Target, a STAS/SEC14 domain-containing protein from Alphaproteobacteria: MPIRWTFDRSTRLVTATATGPVGIDDFNGYLREVAAEGCVGYQTIFSFQAAGVELGLKEIAALSQQAKDRVRDDVSDGRIALIAASDAEREMGAYFMQRMGTQRPCQIFDSMEEARAWLGLPPDPPTASRD

Starting minibinder, 81 residues: NRSSLSYDELIKALYEFAEQFDDPELRRELIDLIEFFEFLVRRIRRKGSEESEEKLRRLTAVFLFFLIQIILNWQARQRRQ

Computed backbone of the complex, before any changes:
Amino acid sequence: MPIRWTFDRSTRLVTATATGPVGIDDFNGYLREVAAEGCVGYQTIFSFQAAGVELGLKEIAALSQQAKDRVRDDVSDGRIALIAASDAEREMGAYFMQRMGTQRPCQIFDSMEEARAWLGLPPDPPTASRD
Amino acid sequence: NRSSLSYDELIKALYEFAEQFDDPELRRELIDLIEFFEFLVRRIRRKGSEESEEKLRRLTAVFLFFLIQIILNWQARQRRQ
């Protein structure tokens, strides 16, 4: 699974990581799983760790079909913290936030620690148990 | 190569995708995102660095994330109406 994710009900947090080649089916699978766990309204940390996408005609046709399908939904207003390092990705995030209004606040960070701080989450204890 | 597109072909297909929707707010949001994606793609390609293709694939992942968010937001608005 190129998108791995976990959730925490006490903090109402979804944490997801995309690594390597990803596609529309991977994003949709992730979204369906989040909804099945009742986490749609949660805050999200989504990390792009060397994740890339190639889009073709089949993928665009799938997007068209999905836009026509009825989606089960809760209104999602949780903050989205993206972790992505390139200047172009940051510019795209800033553009999205400015043009899309206030539906979901979104910010891009270089690290998990910064993303957690922005969401108001406690830092991980540095001396906790190890695996 | 299973139907992979050049970025020029991809961007054309994305504009055609946006034009299929009758909702003018959705269409505007999609076109705005696609126009900015096109701008960033051209800038990355103009620099012509050895890593340009990797940068483009990573940018496309972030673009797709936001494209899906626009569609989800639109679907939520339709449910509320």

The site is a largely hydrophobic surface of the target, with strand residues F46, F48, I80 and L82 lying between two helical flanks. One flank carries I24, F27, I60 and L63, the other M92, Y95 and F96, and the loop from A50 to G56 borders the site. The binder lays its third helix across this surface, with its first two helices against the flanks. All structures and binding changes here come from a prediction model, and none is measured.

Round 1 pairs Q69M and N73D in the binder's third helix. Q69 only grazes target I80, F96 and R104, and N73 has no steady partner. Together the replacements are expected to help binding, and they become the baseline. M69 packs against those same residues, while D73 stays out of contact. Methionine plausibly suits this greasy spot better than a polar amide, though neither replacement is tested alone.

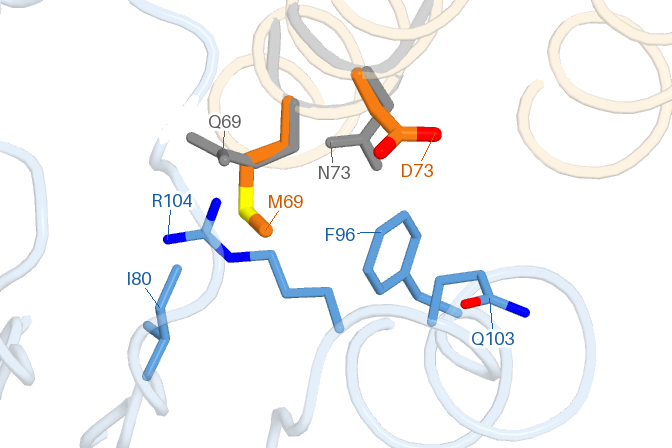
Q69M and N73D near target I80, F96 and R104, with old side chains in gray, new ones in orange and target residues in blue. In every panel, a dashed line is a polar contact in that particular model; the text counts only contacts that most of the models share.

Round 2 tries R2N and V62L. Binder R2 has no stable contact, and V62 rests on target F48 and E89. Predicted binding is about the same, so the baseline stands. L62 keeps both partners and reaches target M92, suggesting room for a longer side chain but little reward for it.

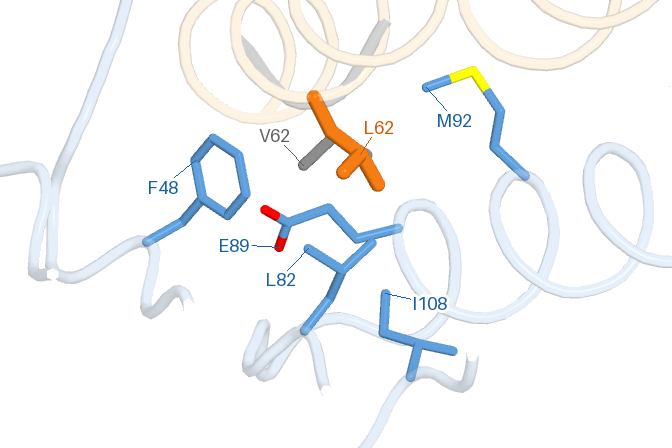
V62L beside target F48, E89 and M92.

Round 3 combines A61L and Q75F. Binder A61 sits against target F48, G52 and V53, while Q75 hydrogen-bonds to the backbone of target Q66 and A67 and touches V71. The pair is expected to hurt and is dropped. L61 adds target V22 and A51, and F75 lies on target K68 and V71 without the hydrogen bonds. Crowding at 61 or the lost bonds could be responsible.

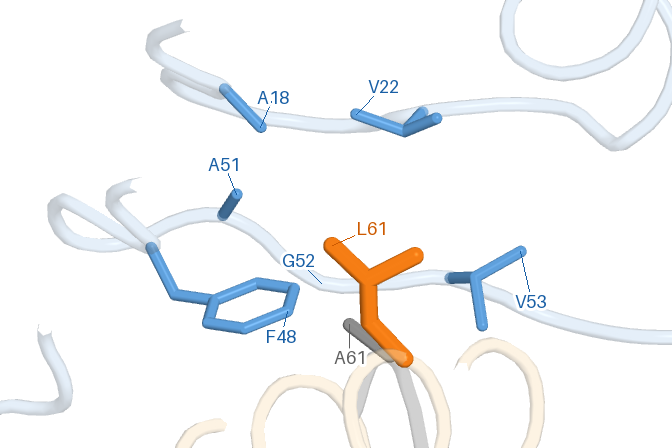
A61L among target V22, F48, A51, G52 and V53.

In round 4 the replacements are L59M and L64E. Binder L59 touches target A88 and M92, and L64 nestles among target I24, F27, V53, L55 and L63. This variant is also expected to hurt. M59 retains its partners, but E64 holds only target L55. The likelier cause is a carboxylate placed in a hydrophobic pocket, where it gives up water with little in return.

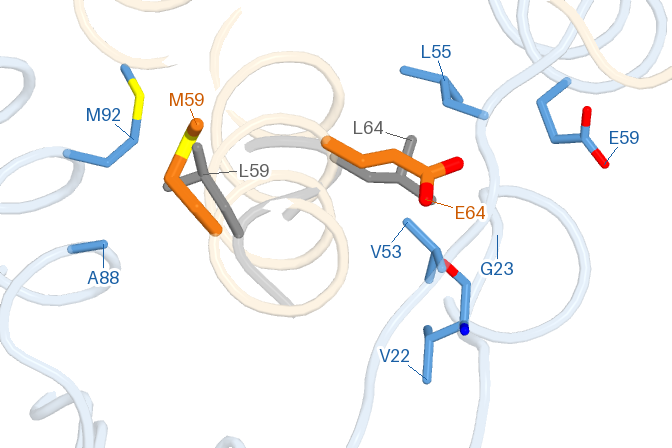
L64E and L59M with target V53, L55, A88 and M92.

Round 5 makes F36M in the second helix, where the ring lies on target E91, M92 and Y95. No real change in binding is expected, and F36 stays. Methionine covers the same residues, so an aromatic ring seems unnecessary here.

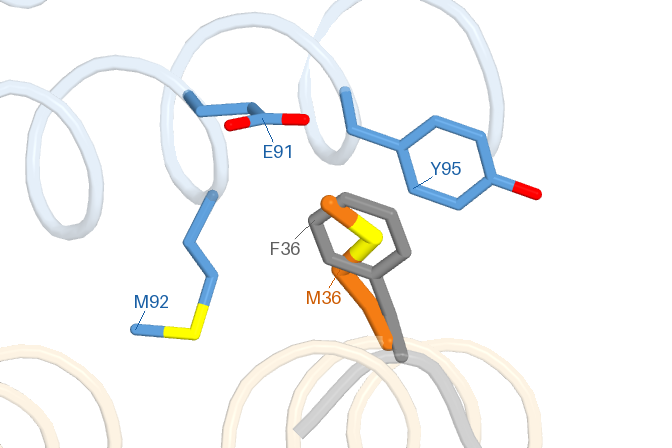
F36M against target E91, M92 and Y95.

Round 6 makes T60S, at a third-helix residue that touches target V53 and L55. The replacement is expected to help and joins the baseline. S60 contacts only L55, while binder R57 gains packing against target V53. Removing the threonine methyl may let the helix settle more comfortably against this loop.

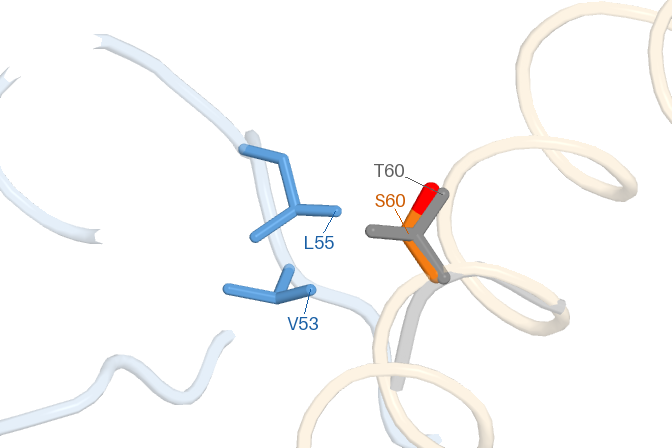
T60S next to target V53 and L55.

Round 7 brings A13V and I70V. Binder A13, in the first helix, brushes target L57 and I60, and I70 leans on target F96. Expected binding holds level, and neither is kept. V13 packs more fully on its neighbours and V70 still reaches F96, so either both changes are minor or they cancel.

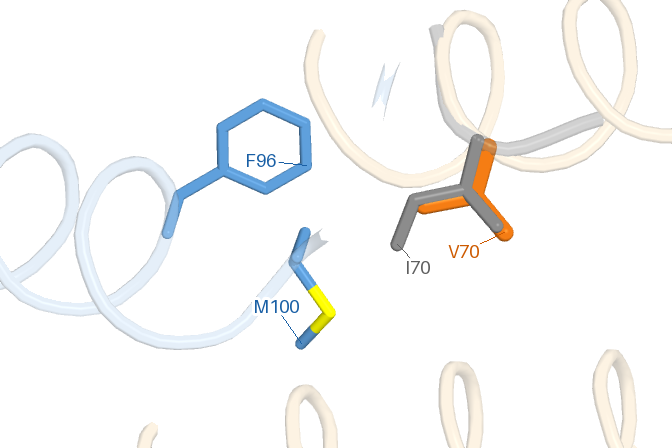
I70V near target F96 and M100.

Round 8 returns to A61L, now with L72D. Binder A61 fits against target F48, G52 and V53, and L72 only skims target L31. The combination is expected to hurt, leaving the baseline in place. L61 additionally meets target V22, F27 and A51, and D72 forms salt bridges with target R70 and R104. Both variants carrying L61 fare worse despite its wider reach, which suggests a space best suited to a small residue.

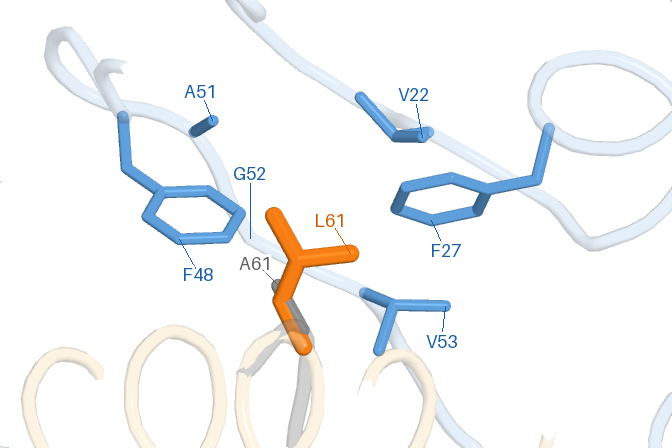
A61L surrounded by target V22, F27, F48 and V53.

Round 9 joins F65I to L72D. Binder F65 packs into target F27, F46, F48 and L82, while L72 is marginal to target L31. These replacements are expected to hurt badly and are discarded. I65 no longer reaches L82, binder I68 loses target F27, and D72 pairs with target R72. A shorter, branched side chain probably underfills the space that the ring occupies.

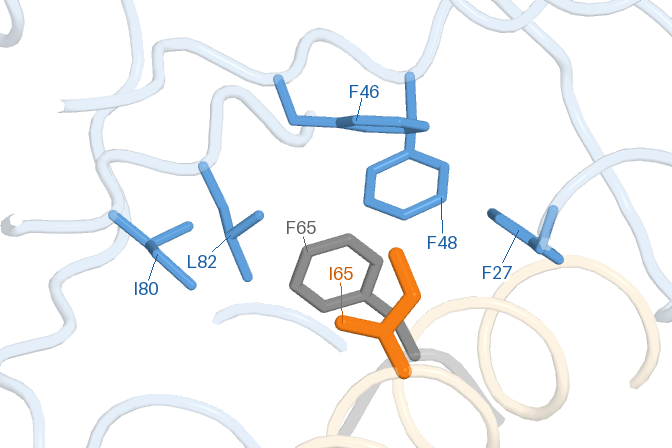
F65I with target F27, F46, F48 and L82.

Round 10 tries L72D with L14F. Binder L14 rests on target I60, and L72 again has only its glancing contact with target L31. The prediction hardly moves, so the baseline is retained. F14 adds target L55, and D72 hydrogen-bonds to target Q66. Unless F14 masks a penalty, aspartate is tolerated at 72, pointing to A61L and F65I as the main costs in the previous two rounds.

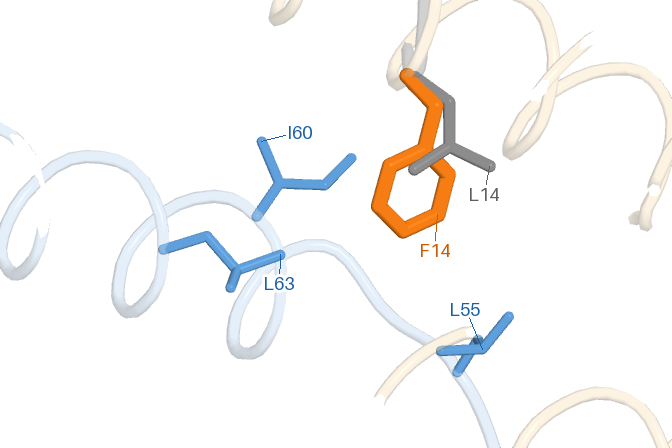
L14F near target L55, I60 and L63.

Round 11 makes L40M, at a second-helix contact with target M92. Binding is expected to be unchanged, and L40 remains. M40 shifts to target A88 and E91, apparently trading one modest contact patch for another.

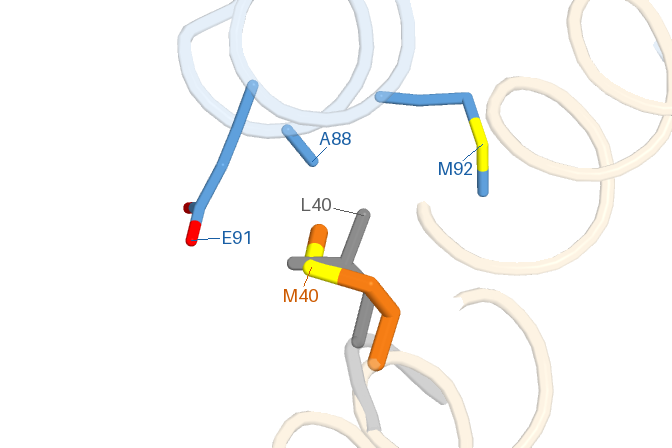
L40M beside target A88, E91 and M92.

Round 12 combines L5R and A76M. Binder L5, in the opening loop, touches target G56 and L57, and A76 touches target V75. The expected effect is neutral, and the pair is set aside. R5 has no steady contact, while M76 stays on V75. The packing of L5 seems dispensable, perhaps because binder L10 picks up target G56.

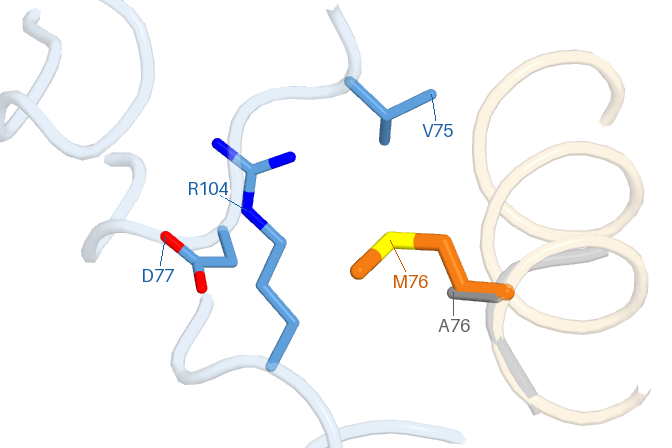
A76M near target V75, D77 and R104.

Round 13 tests R2N alone, at a binder position without a lasting target contact. It is expected to make little difference and is not carried forward. N2 is equally detached, consistent with a terminus outside the interface.

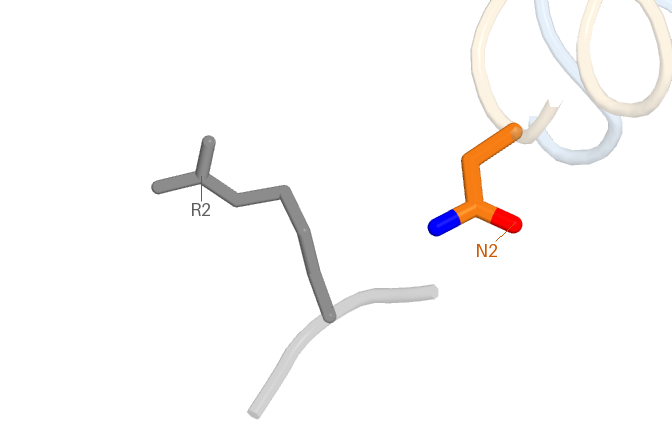
R2N, with the old binder laid onto the new pose and no target residue close enough to draw.

Round 14 makes I68M, where the binder's isoleucine packs against target I24 and F27. Predicted binding stays much as it is, and so does the baseline. M68 keeps both contacts, so this spot appears to accept either hydrophobic shape.

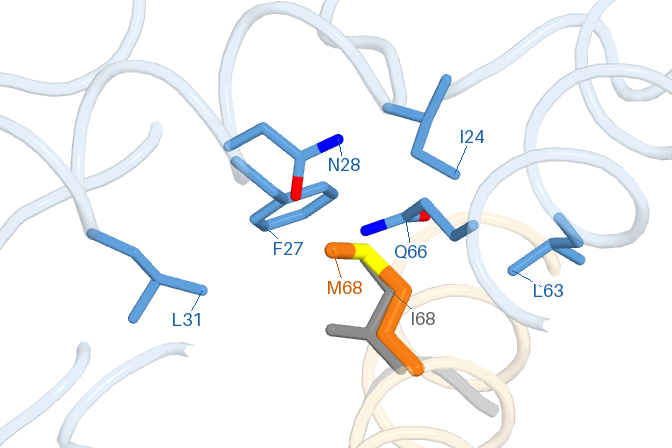
I68M against target I24 and F27.

Round 15 pairs R58Y with L64M. Binder R58 touches target A50, and L64 sits among target I24, F27, L55 and L63. Together they are expected to hurt and are not adopted. Y58 adds target A51. M64 gains target G23 and V53 but loses L63, and binder A61 comes off target V53. Both variants that replace L64 lose that L63 contact, hinting that leucine's shape matters, although Y58 may share the blame.

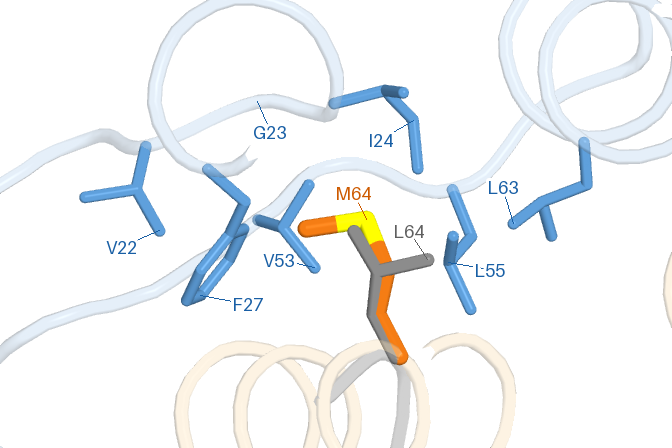
L64M among target G23, I24, F27, V53, L55 and L63.

Round 16 makes L72W, at the binder leucine that just reaches target L31. This replacement is expected to hurt, so L72 stays. W72 packs against target L31 and R72, and these contacts do not explain the decline. Since aspartate seems tolerated, the bulk of tryptophan may be the difficulty.

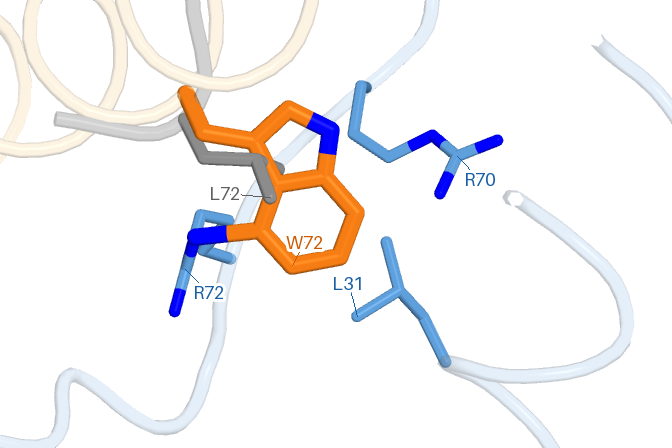
W72 replacing L72 (L72W) near target L31, R70 and R72.

Round 17 tries F65Y and F66N. Binder F65 contacts target F27, F46, F48 and L82, and F66 contacts target L82, M92, G93 and F96. No clear change in binding is expected, and the baseline holds. Y65 preserves the ring's partners, fitting a need for aromatic bulk there. N66 keeps only F96, and the contacts leave it unclear why so much lost packing carries no net cost.

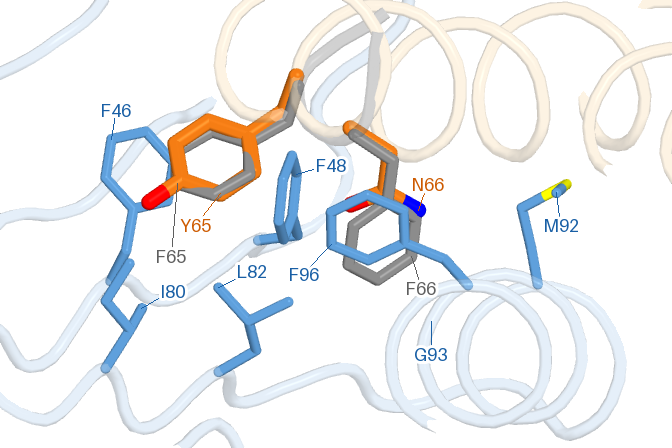
F65Y and F66N with target F46, F48, L82, M92 and F96.

Round 18 tests Q75F alone. Binder Q75 hydrogen-bonds to the backbone of target Q66, A67 and D69 and touches V71. The replacement is expected to hurt and is left out. F75 packs on target A67, R70 and V71, but a phenyl ring cannot supply the amide's hydrogen bonds. Their loss probably matters here and contributes to the result of round 3.

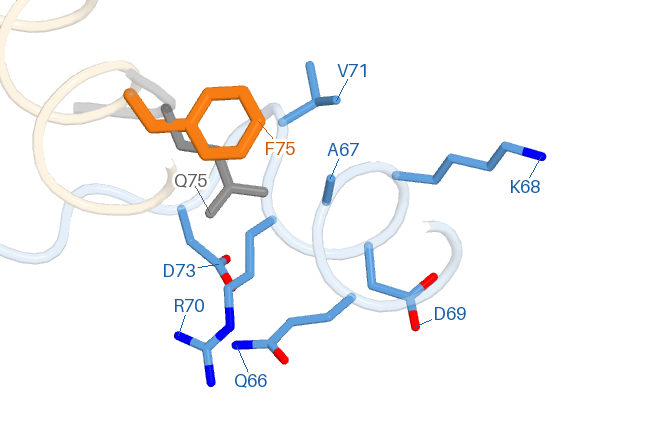
Q75F beside target Q66, A67, D69, R70 and V71.

The best design carries T60S, Q69M and N73D, and is predicted to bind far better than the start, with a confidently modelled interface.

Final sequence: NRSSLSYDELIKALYEFAEQFDDPELRRELIDLIEFFEFLVRRIRRKGSEESEEKLRRLSAVFLFFLIMIILDWQARQRRQ

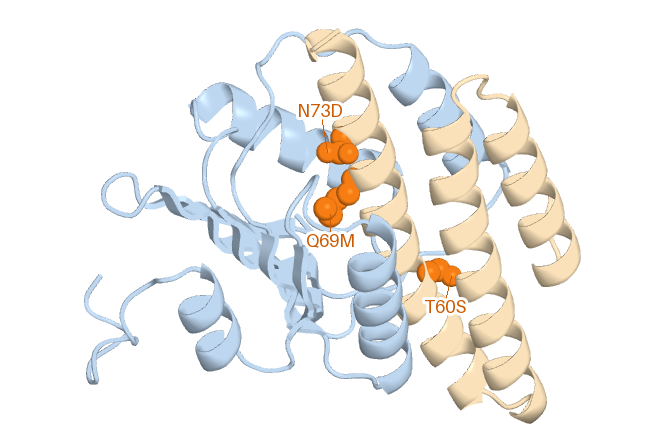
The final complex, with the target in pale blue, the binder in pale orange and side chains that differ from the start as orange spheres.

For this target, the predictions favor a helix with a closely fitted hydrophobic face. On the binder, that means an aromatic ring at 65 against target F46, F48 and L82, leucine at 64 against target I24, F27 and L63, and methionine at 69, introduced alongside D73, against target I80 and F96. Small residues, serine at 60 and alanine at 61, suit the target loop around V53, and glutamine at 75 supplies backbone hydrogen bonds near target A67. Only the preferences at 60 and 75 among these rest on isolated replacements.

Binder positions 36, 40 and 68 accept methionine without predicted gain, and 66 appears more forgiving than its contacts suggest. The predictions argue against charge at 64, a shorter branched residue at 65, added bulk at 61, tryptophan at 72 and phenylalanine at 75. Fit and chemistry appear to matter more than simply touching more of the target.